# Mutating a nanobody against endoribonuclease YbeY

The target is endoribonuclease YbeY from the Parcubacteria group.

Target sequence: MPPFTLSTTIKNYPKQIPYETIKNDILGKRYSLSFTLVGKNRAQKINQTTRKKDYAPNVLSFPLDINCGEIVLCPEVARPEAKDFSLTKDGYIAFLFIHGLLHLKGYDHGDTMEKLERRYVSKYSLV

Starting nanobody, numbered sequentially along the chain: EVQLVESGGGVVQPGGSLRLSCVASRITYRLYRIAWYRQTPGNQRDWLATISVSGSTNYADSVKGRFTVSRDNAKNTVYLQMNSLRPEDTALYYCRDPFSGYWGQGTLVTVSS

The predicted pose of the binder on its target:
């Protein structure tokens, strides 16, 4: 399996975010990540079929195997939320991607995860 | 599935104070970053304040100096202290993190003489 795949059904997403570099930094080059960018309707359908929830999520992560996983991200849902968390629209999308990667690495919500999120967002100047 | 639950609303006179609470519907869910919102009839929800897990805060200009968000991680609870309340603060108040998908029922604050 390829170490990084970016797929999209949408045109409007931040292309300057170094997704593969960030993925390799957090999960390592040997981890195979499928990263998919979707619109709101597709995000909602994925959430309904995989988690039986009726809303469109900003990000989902799916561990498939010990070195293999998926992240699905919806910029349309994410962008309006960004200012509420003191981030630019692109910075918030990067934050959500980093959040998904940290879940795949085995972290859960808490102080450690939040510190790592801030560190990676800062490291790549994604504010 | 987790939902955040708001409480502590009520009726108060102008200049009064209220303290709202935000808890998780499941005891095993640790509250993460929390934002407070309010909604008046016929309008969109307005962002008010955000608190990180470590306690860093940001406020909307409309409530800065009057509202204080805080947290007690040992009790797994986030608070919104509202002081110097005005009639225009009358609203349904909500808490949310960026990963909760549903809005709760909210807690109603009414400021009237």
């Amino acid at each position: 399996m390829p170490p990084f795949t970016l797929s999209t059904t949408i045109k409007n997403y931040p292309k300057q975010i170094p997704y593969e570099t960030i993925k390799n930094d957090i999960l390592g080059k040997r981890y195979s990540l499928s990263f998919t960018l979707v619109g709101k309707n597709r995000a909602q359908k994925i959430n309904q079929t995989t988690r039986k929830k009726d809303y469109a999520p900003n990000v989902l992560s799916f561990p498939l195997d010990i070195n293999c996983g998926e992240i699905v991200l919806c910029p349309e849902v994410a962008r309006p939320e960004a200012k509420d968390f003191s981030l630019t629209k692109d910075g918030y999308i990067a934050f959500l991607f980093i959040h998904g990667l940290l879940h795949l690495k085995g972290y859960d919500h808490g102080d450690t995860m939040e510190k790592l999120e801030r560190r990676y967002v800062s490291k790549y100047s994604l504010v | 599935e987790v939902q955040l639950v708001e409480s502590g609303g009520g009726v108060v006179q102008p200049g009064g104070s209220l303290r709202l609470s935000c808890v998780a519907s499941r005891i095993t869910y640790r509250l993460y970053r929390i934002a407070w919102y309010r909604q008046t009839p016929g309008n969109q929800r307005d962002w008010l304040a955000t608190i990180s897990v470590s306690g860093s805060t940001n406020y909307a200009d409309s409530v800065k100096g009057r509202f204080t968000v805080s947290r007690d991680n040992a009790k797994n609870t986030v608070y919104l202290q509202m002081n110097s309340l005005r009639p225009e603060d009358t609203a349904l108040y909500y808490c949310r993190d960026p990963f909760s998908g549903y809005w709760g029922q909210g807690t109603l604050v009414t400021v009237s003489s």

None of these binders has been made or tested, so all structures and binding effects are predictions.

## R30S

Is this binder improved by R30S? It appears not; predicted binding worsens. The binder's Arg30, in CDR1, only grazes the target's His109, as does serine. Binder Tyr102 even gains contact with target Lys53, so the contacts do not explain the loss.

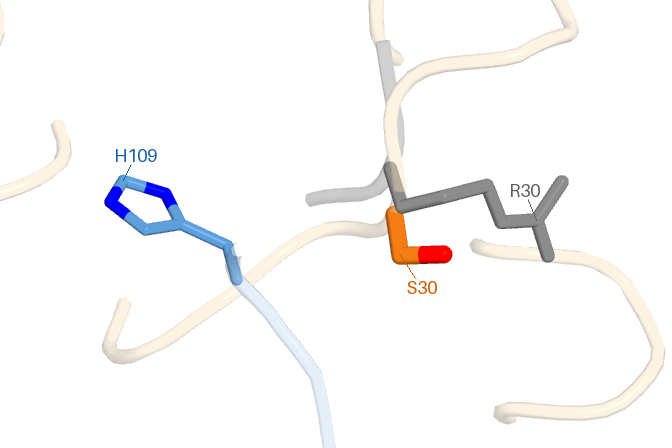
R30S beside target His109, with the old side chain gray, the new one orange and target residues blue. These views use one predicted model apiece and draw its polar contacts as dashes; the description keeps to bonds found in a majority of the models.

## R30G + I34M

Is the R30G + I34M version a better binder than the parent sequence? No, it is predicted to be far poorer, and it cannot be placed reliably on the target. Neither CDR1 residue makes much contact in the parent. Flexible glycine or a reshaped side chain at 34 may unsettle the loop, but their effects cannot be separated.

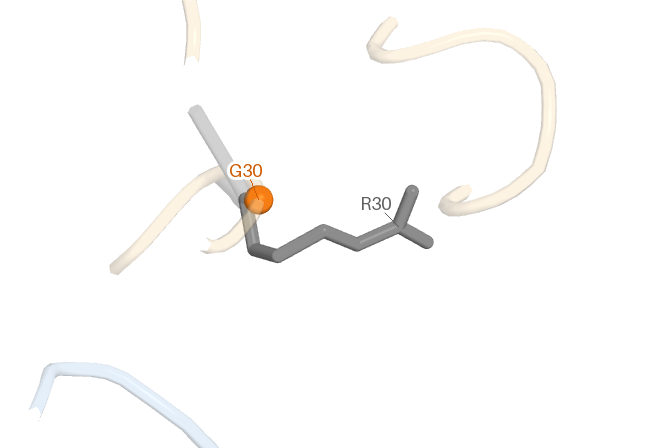
R30G, with no target residue near enough to draw.

## R33Y

How does the R33Y variant stack up against the parent sequence? It comes out ahead on predicted binding. In CDR1, Arg33 lies against the target's Phe85, Phe95 and Glu114 and forms salt bridges to Glu114 and Glu117. Tyrosine gives up the bridges, keeps the packing and hydrogen-bonds to Glu114, while binder Arg30 gains a backbone hydrogen bond to target His109. An aromatic ring probably suits the two phenylalanines better than a charge does. R33Y is carried forward.

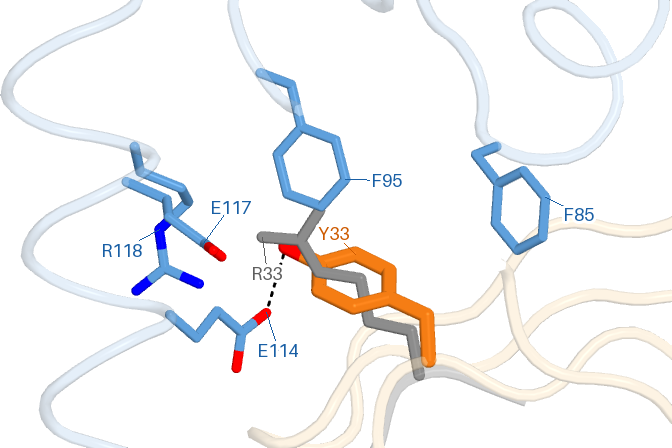
R33Y among target Phe85, Phe95, Glu114 and Glu117.

## P98V

Does P98V improve the binder? It appears not; modelled binding worsens sharply. Like proline, valine at this CDR3 position touches target Phe85 and hydrogen-bonds through its backbone to target Asn58. Despite some gains elsewhere, binder Tyr29 and Arg30 lose target His109, and binder Ala35 loses Phe85. Valine branches close to the backbone, which may shift how the binder sits.

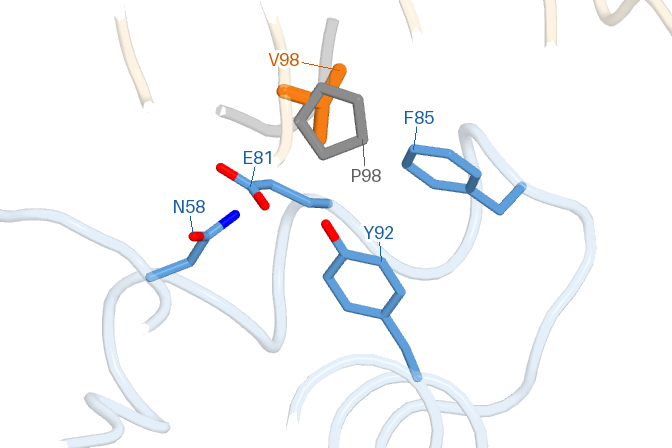
P98V near target Asn58, Glu81, Phe85 and Tyr92.

## P98R + Y102T

Does P98R + Y102T make a better binder than the parent sequence? No, the prediction is for a much poorer one. Arg98 forms a salt bridge with target Glu81 and lies against Phe85 and Tyr92, but lacks proline's backbone bond to target Asn58. Further along CDR3, Thr102 loses tyrosine's hydrogen bond to the target's Asp54 backbone and most of its contact with Tyr55. Either loss could outweigh the new bridge.

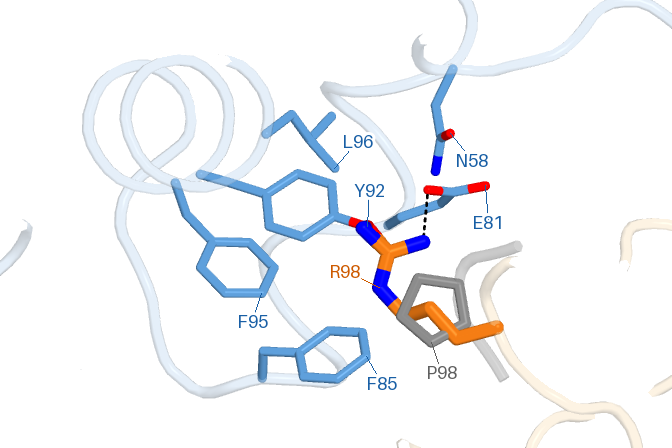
P98R near target Asn58, Glu81, Phe85 and Tyr92.

## S54Y

Where does the S54Y variant stand against the parent sequence? It falls behind on predicted binding. Ser54, in CDR2, hydrogen-bonds to target Glu114 through both backbone and side chain. Tyrosine instead rests against target Glu114 and Arg118 and bonds to the arginine. The small serine seems better shaped to hold the glutamate's carboxylate.

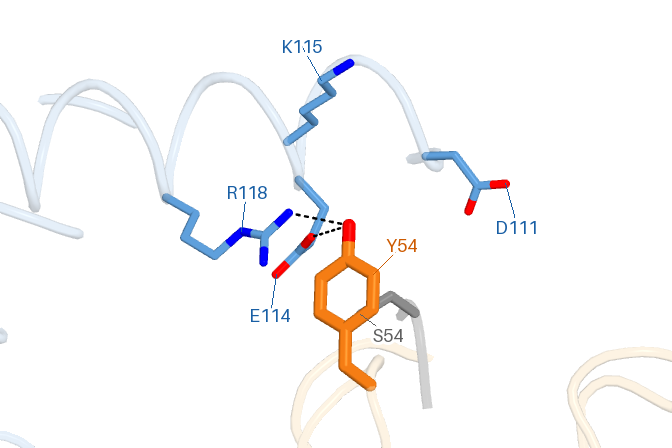
S54Y near target Asp111, Glu114, Lys115 and Arg118.

## F99R + Y102W

Is the binder improved by F99R + Y102W? It appears not; predicted binding is far worse, with no dependable arrangement of the complex. In CDR3, Phe99 normally sits among the target's Val59, Phe95, Leu96 and His99, a largely hydrophobic patch that probably disfavors arginine. Tryptophan also lacks the hydroxyl of Tyr102, so either mutation may contribute.

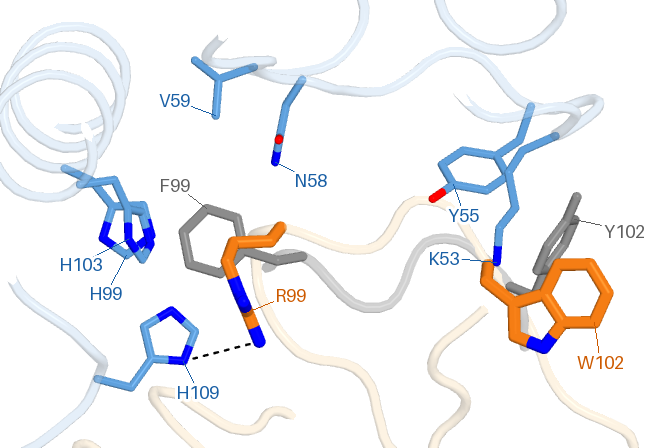
F99R + Y102W with target Lys53, Tyr55, Val59 and His99.

## G101V

Is the G101V version a better binder than the parent sequence? No, it is expected to be much poorer. Valine makes fuller contact with target Tyr55 than glycine does, but binder Tyr102 loses its bond to the target's Asp54 backbone, and binder Tyr32 loses target His99. CDR3 may need glycine's small size or backbone freedom here.

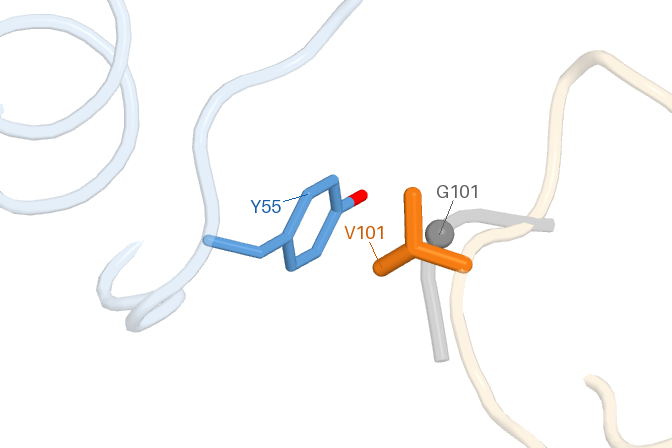
G101V beside target Tyr55.

## Y32W + Y102D

How does Y32W + Y102D compare with the parent sequence? It is far behind on modelled binding. In CDR1, Trp32 covers much the same surface as tyrosine but loses the hydrogen bonds to target Glu117 and the Glu114 backbone. Asp102 still touches target Tyr55 but no longer bonds to Asp54. Packing alone seems insufficient, though neither mutation is isolated.

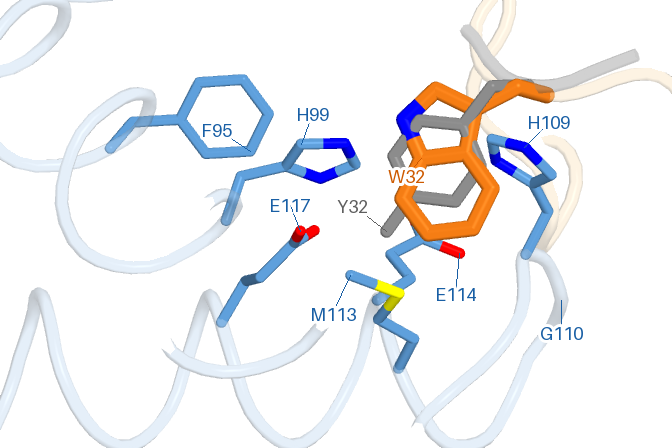
Y32W among target His99, His109, Met113, Glu114 and Glu117.

## F99Y

Does F99Y improve the binder? It appears not; predicted binding weakens. Tyrosine keeps phenylalanine's contacts with target Phe95, Leu96 and His99 but loses Val59, and binder Tyr102 loses its bond to target Asp54. A salt bridge from binder Arg96 to target Glu81 appears, yet does not compensate. The added hydroxyl probably fits this oily patch poorly.

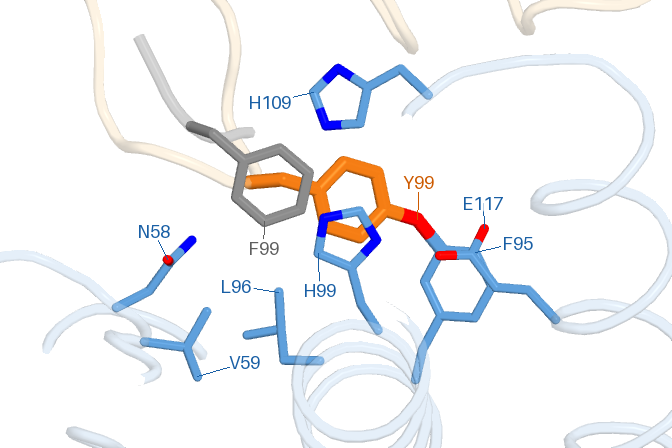
F99Y among target Val59, Phe95, Leu96 and His99.

## T50N + Y102W

Is T50N + Y102W a better binder than the parent sequence? No, it is predicted to be far poorer. In CDR2, Asn50 keeps threonine's hydrogen bond to the target's Asp84 backbone but loses contact with Phe85. Trp102 does the reverse, keeping contact with target Tyr55 while losing the bond to Asp54. Each replacement does only part of the original's job, and either could be responsible.

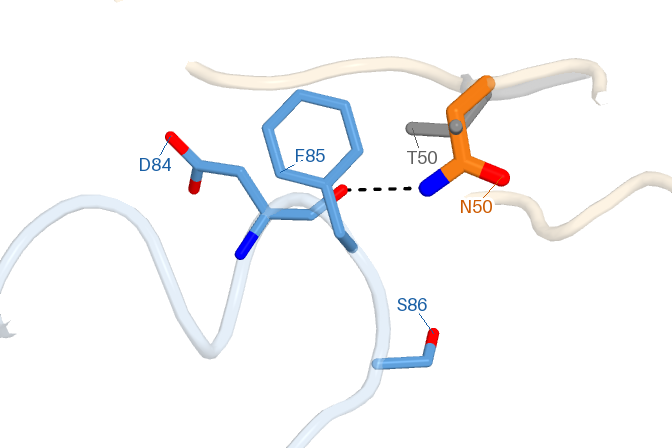
T50N beside target Asp84, Phe85 and Ser86.

## T50D

How does the T50D variant stack up against the parent sequence? It trails far behind in predicted binding, and its position on the target is uncertain. Aspartate ordinarily cannot donate threonine's hydrogen bond, has no methyl group for target Phe85, and brings negative charge near target Asp84. Any of these could disrupt the fit.

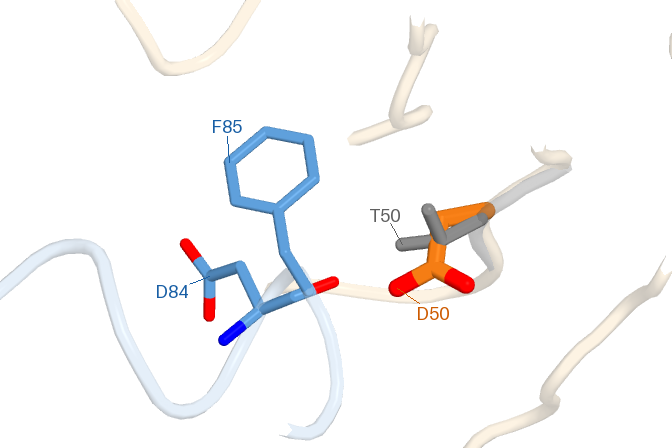
T50D laid onto the parent's pose, beside target Asp84 and Phe85.

## V53L

Is this binder improved by V53L? It appears so; predicted binding strengthens. Leucine in CDR2 keeps valine's contacts with target Gly110 and Asp111 and its backbone bond to Glu114, though it no longer packs against that glutamate. Binder Arg96 gains a salt bridge to target Glu81, while CDR1 both gains and loses contacts. The longer side chain may seat the binder better, but the contacts give no clear cause. V53L joins the parent sequence.

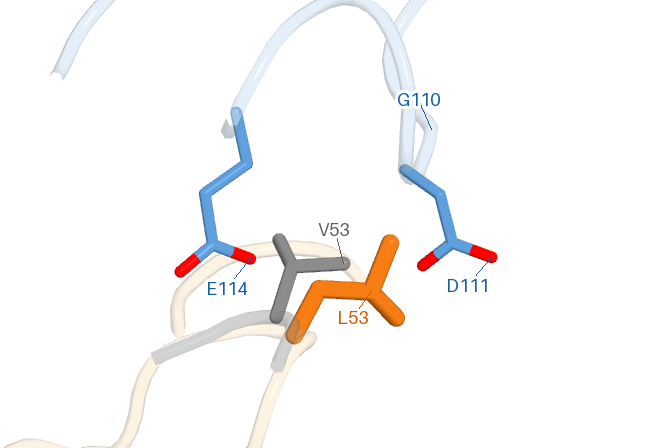
V53L beside target Gly110, Asp111 and Glu114.

## L53Y + N58V

Is the L53Y + N58V version a better binder than the parent sequence? Yes, it is predicted to be better. Tyr53 keeps leucine's contacts, while binder Val58, also in CDR2, gives up asparagine's hydrogen bond to target Ser86. Binder Tyr32 regains target His99, and binder Tyr33 gains packing against target Glu114. A flat ring may lie well over target Gly110, but neither mutation can be credited alone. Both are carried forward.

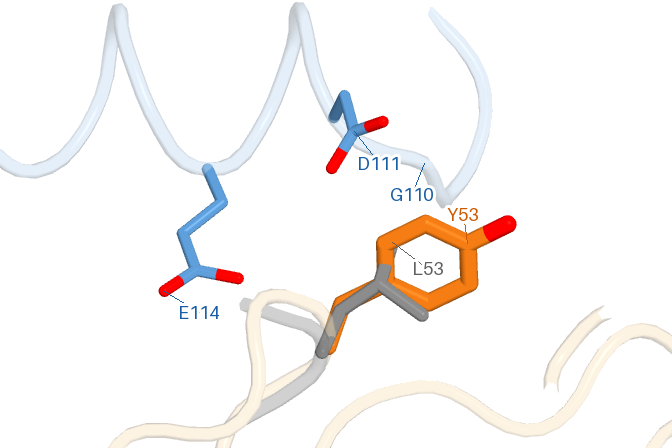
L53Y beside target Gly110, Asp111 and Glu114.

## P98K

How does P98K compare with the parent sequence? It is behind on computed binding. Lysine retains proline's contacts and adds a salt bridge to target Asp84. However, binder Tyr37 loses its hydrogen bond to that aspartate, binder Ser56 loses target Arg118, and binder Tyr102 loses its packing on target Tyr55. The new charge may displace more than it adds.

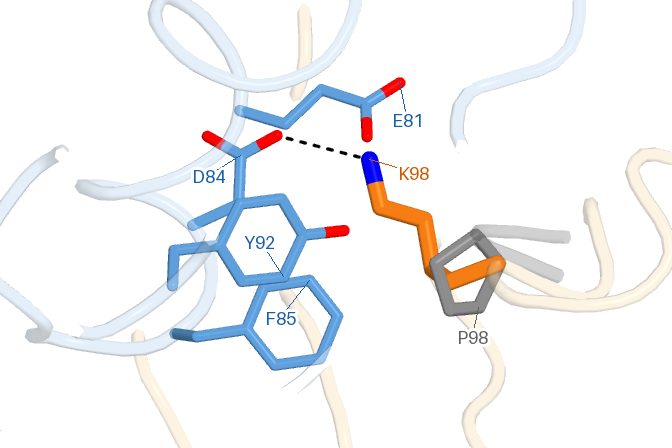
P98K near target Glu81, Asp84, Phe85 and Tyr92.

## P98Y

Does P98Y improve the binder? It appears not; predicted binding is about the same. Tyrosine keeps the contacts with target Asn58 and Phe85, adds packing against Glu81 and Asp84, and hydrogen-bonds to Asp84. These gains may only offset the loss of proline's rigidity. Pro98 stays.

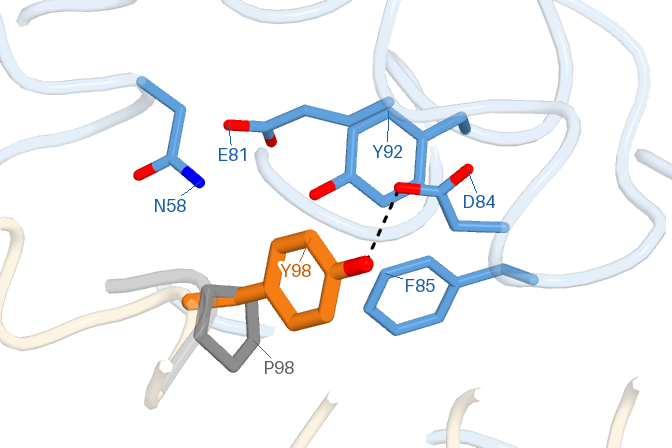
P98Y near target Asn58, Glu81, Asp84 and Phe85.

## The resulting design and what YbeY favors

The best design carries R33Y + V53Y + N58V and is predicted to bind far better than the starting nanobody, with a confidently modelled interface.

Final sequence: EVQLVESGGGVVQPGGSLRLSCVASRITYRLYYIAWYRQTPGNQRDWLATISYSGSTVYADSVKGRFTVSRDNAKNTVYLQMNSLRPEDTALYYCRDPFSGYWGQGTLVTVSS

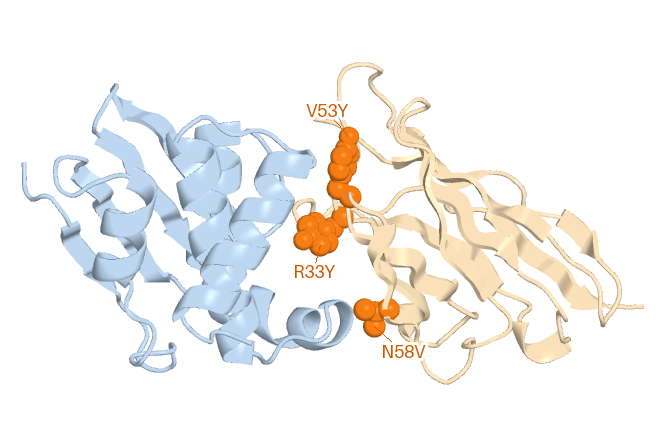
The final complex, with the target pale blue, the binder pale orange and the mutated side chains as orange spheres.

The predictions favor aromatic binder residues on the target's hydrophobic surface: Tyr33 against Phe85 and Phe95, and Phe99 against Phe95, Leu96 and His99. At binder position 53, leucine is preferred to valine, and tyrosine does better still when paired with Val58.

Around these, the predictions favor keeping the binder's hydroxyl side chains: Tyr32 for target Glu117, Ser54 for Glu114, Thr50 for the Asp84 backbone and Tyr102 for the Asp54 backbone. CDR3 does best with glycine at 101 and proline or tyrosine at 98.

They argue against added polarity at binder position 99, aspartate at 50, tyrosine at 54, and valine at 98 or 101. They also discourage giving up existing packing and hydrogen bonds for a salt bridge from position 98, even though acidic target residues lie within reach.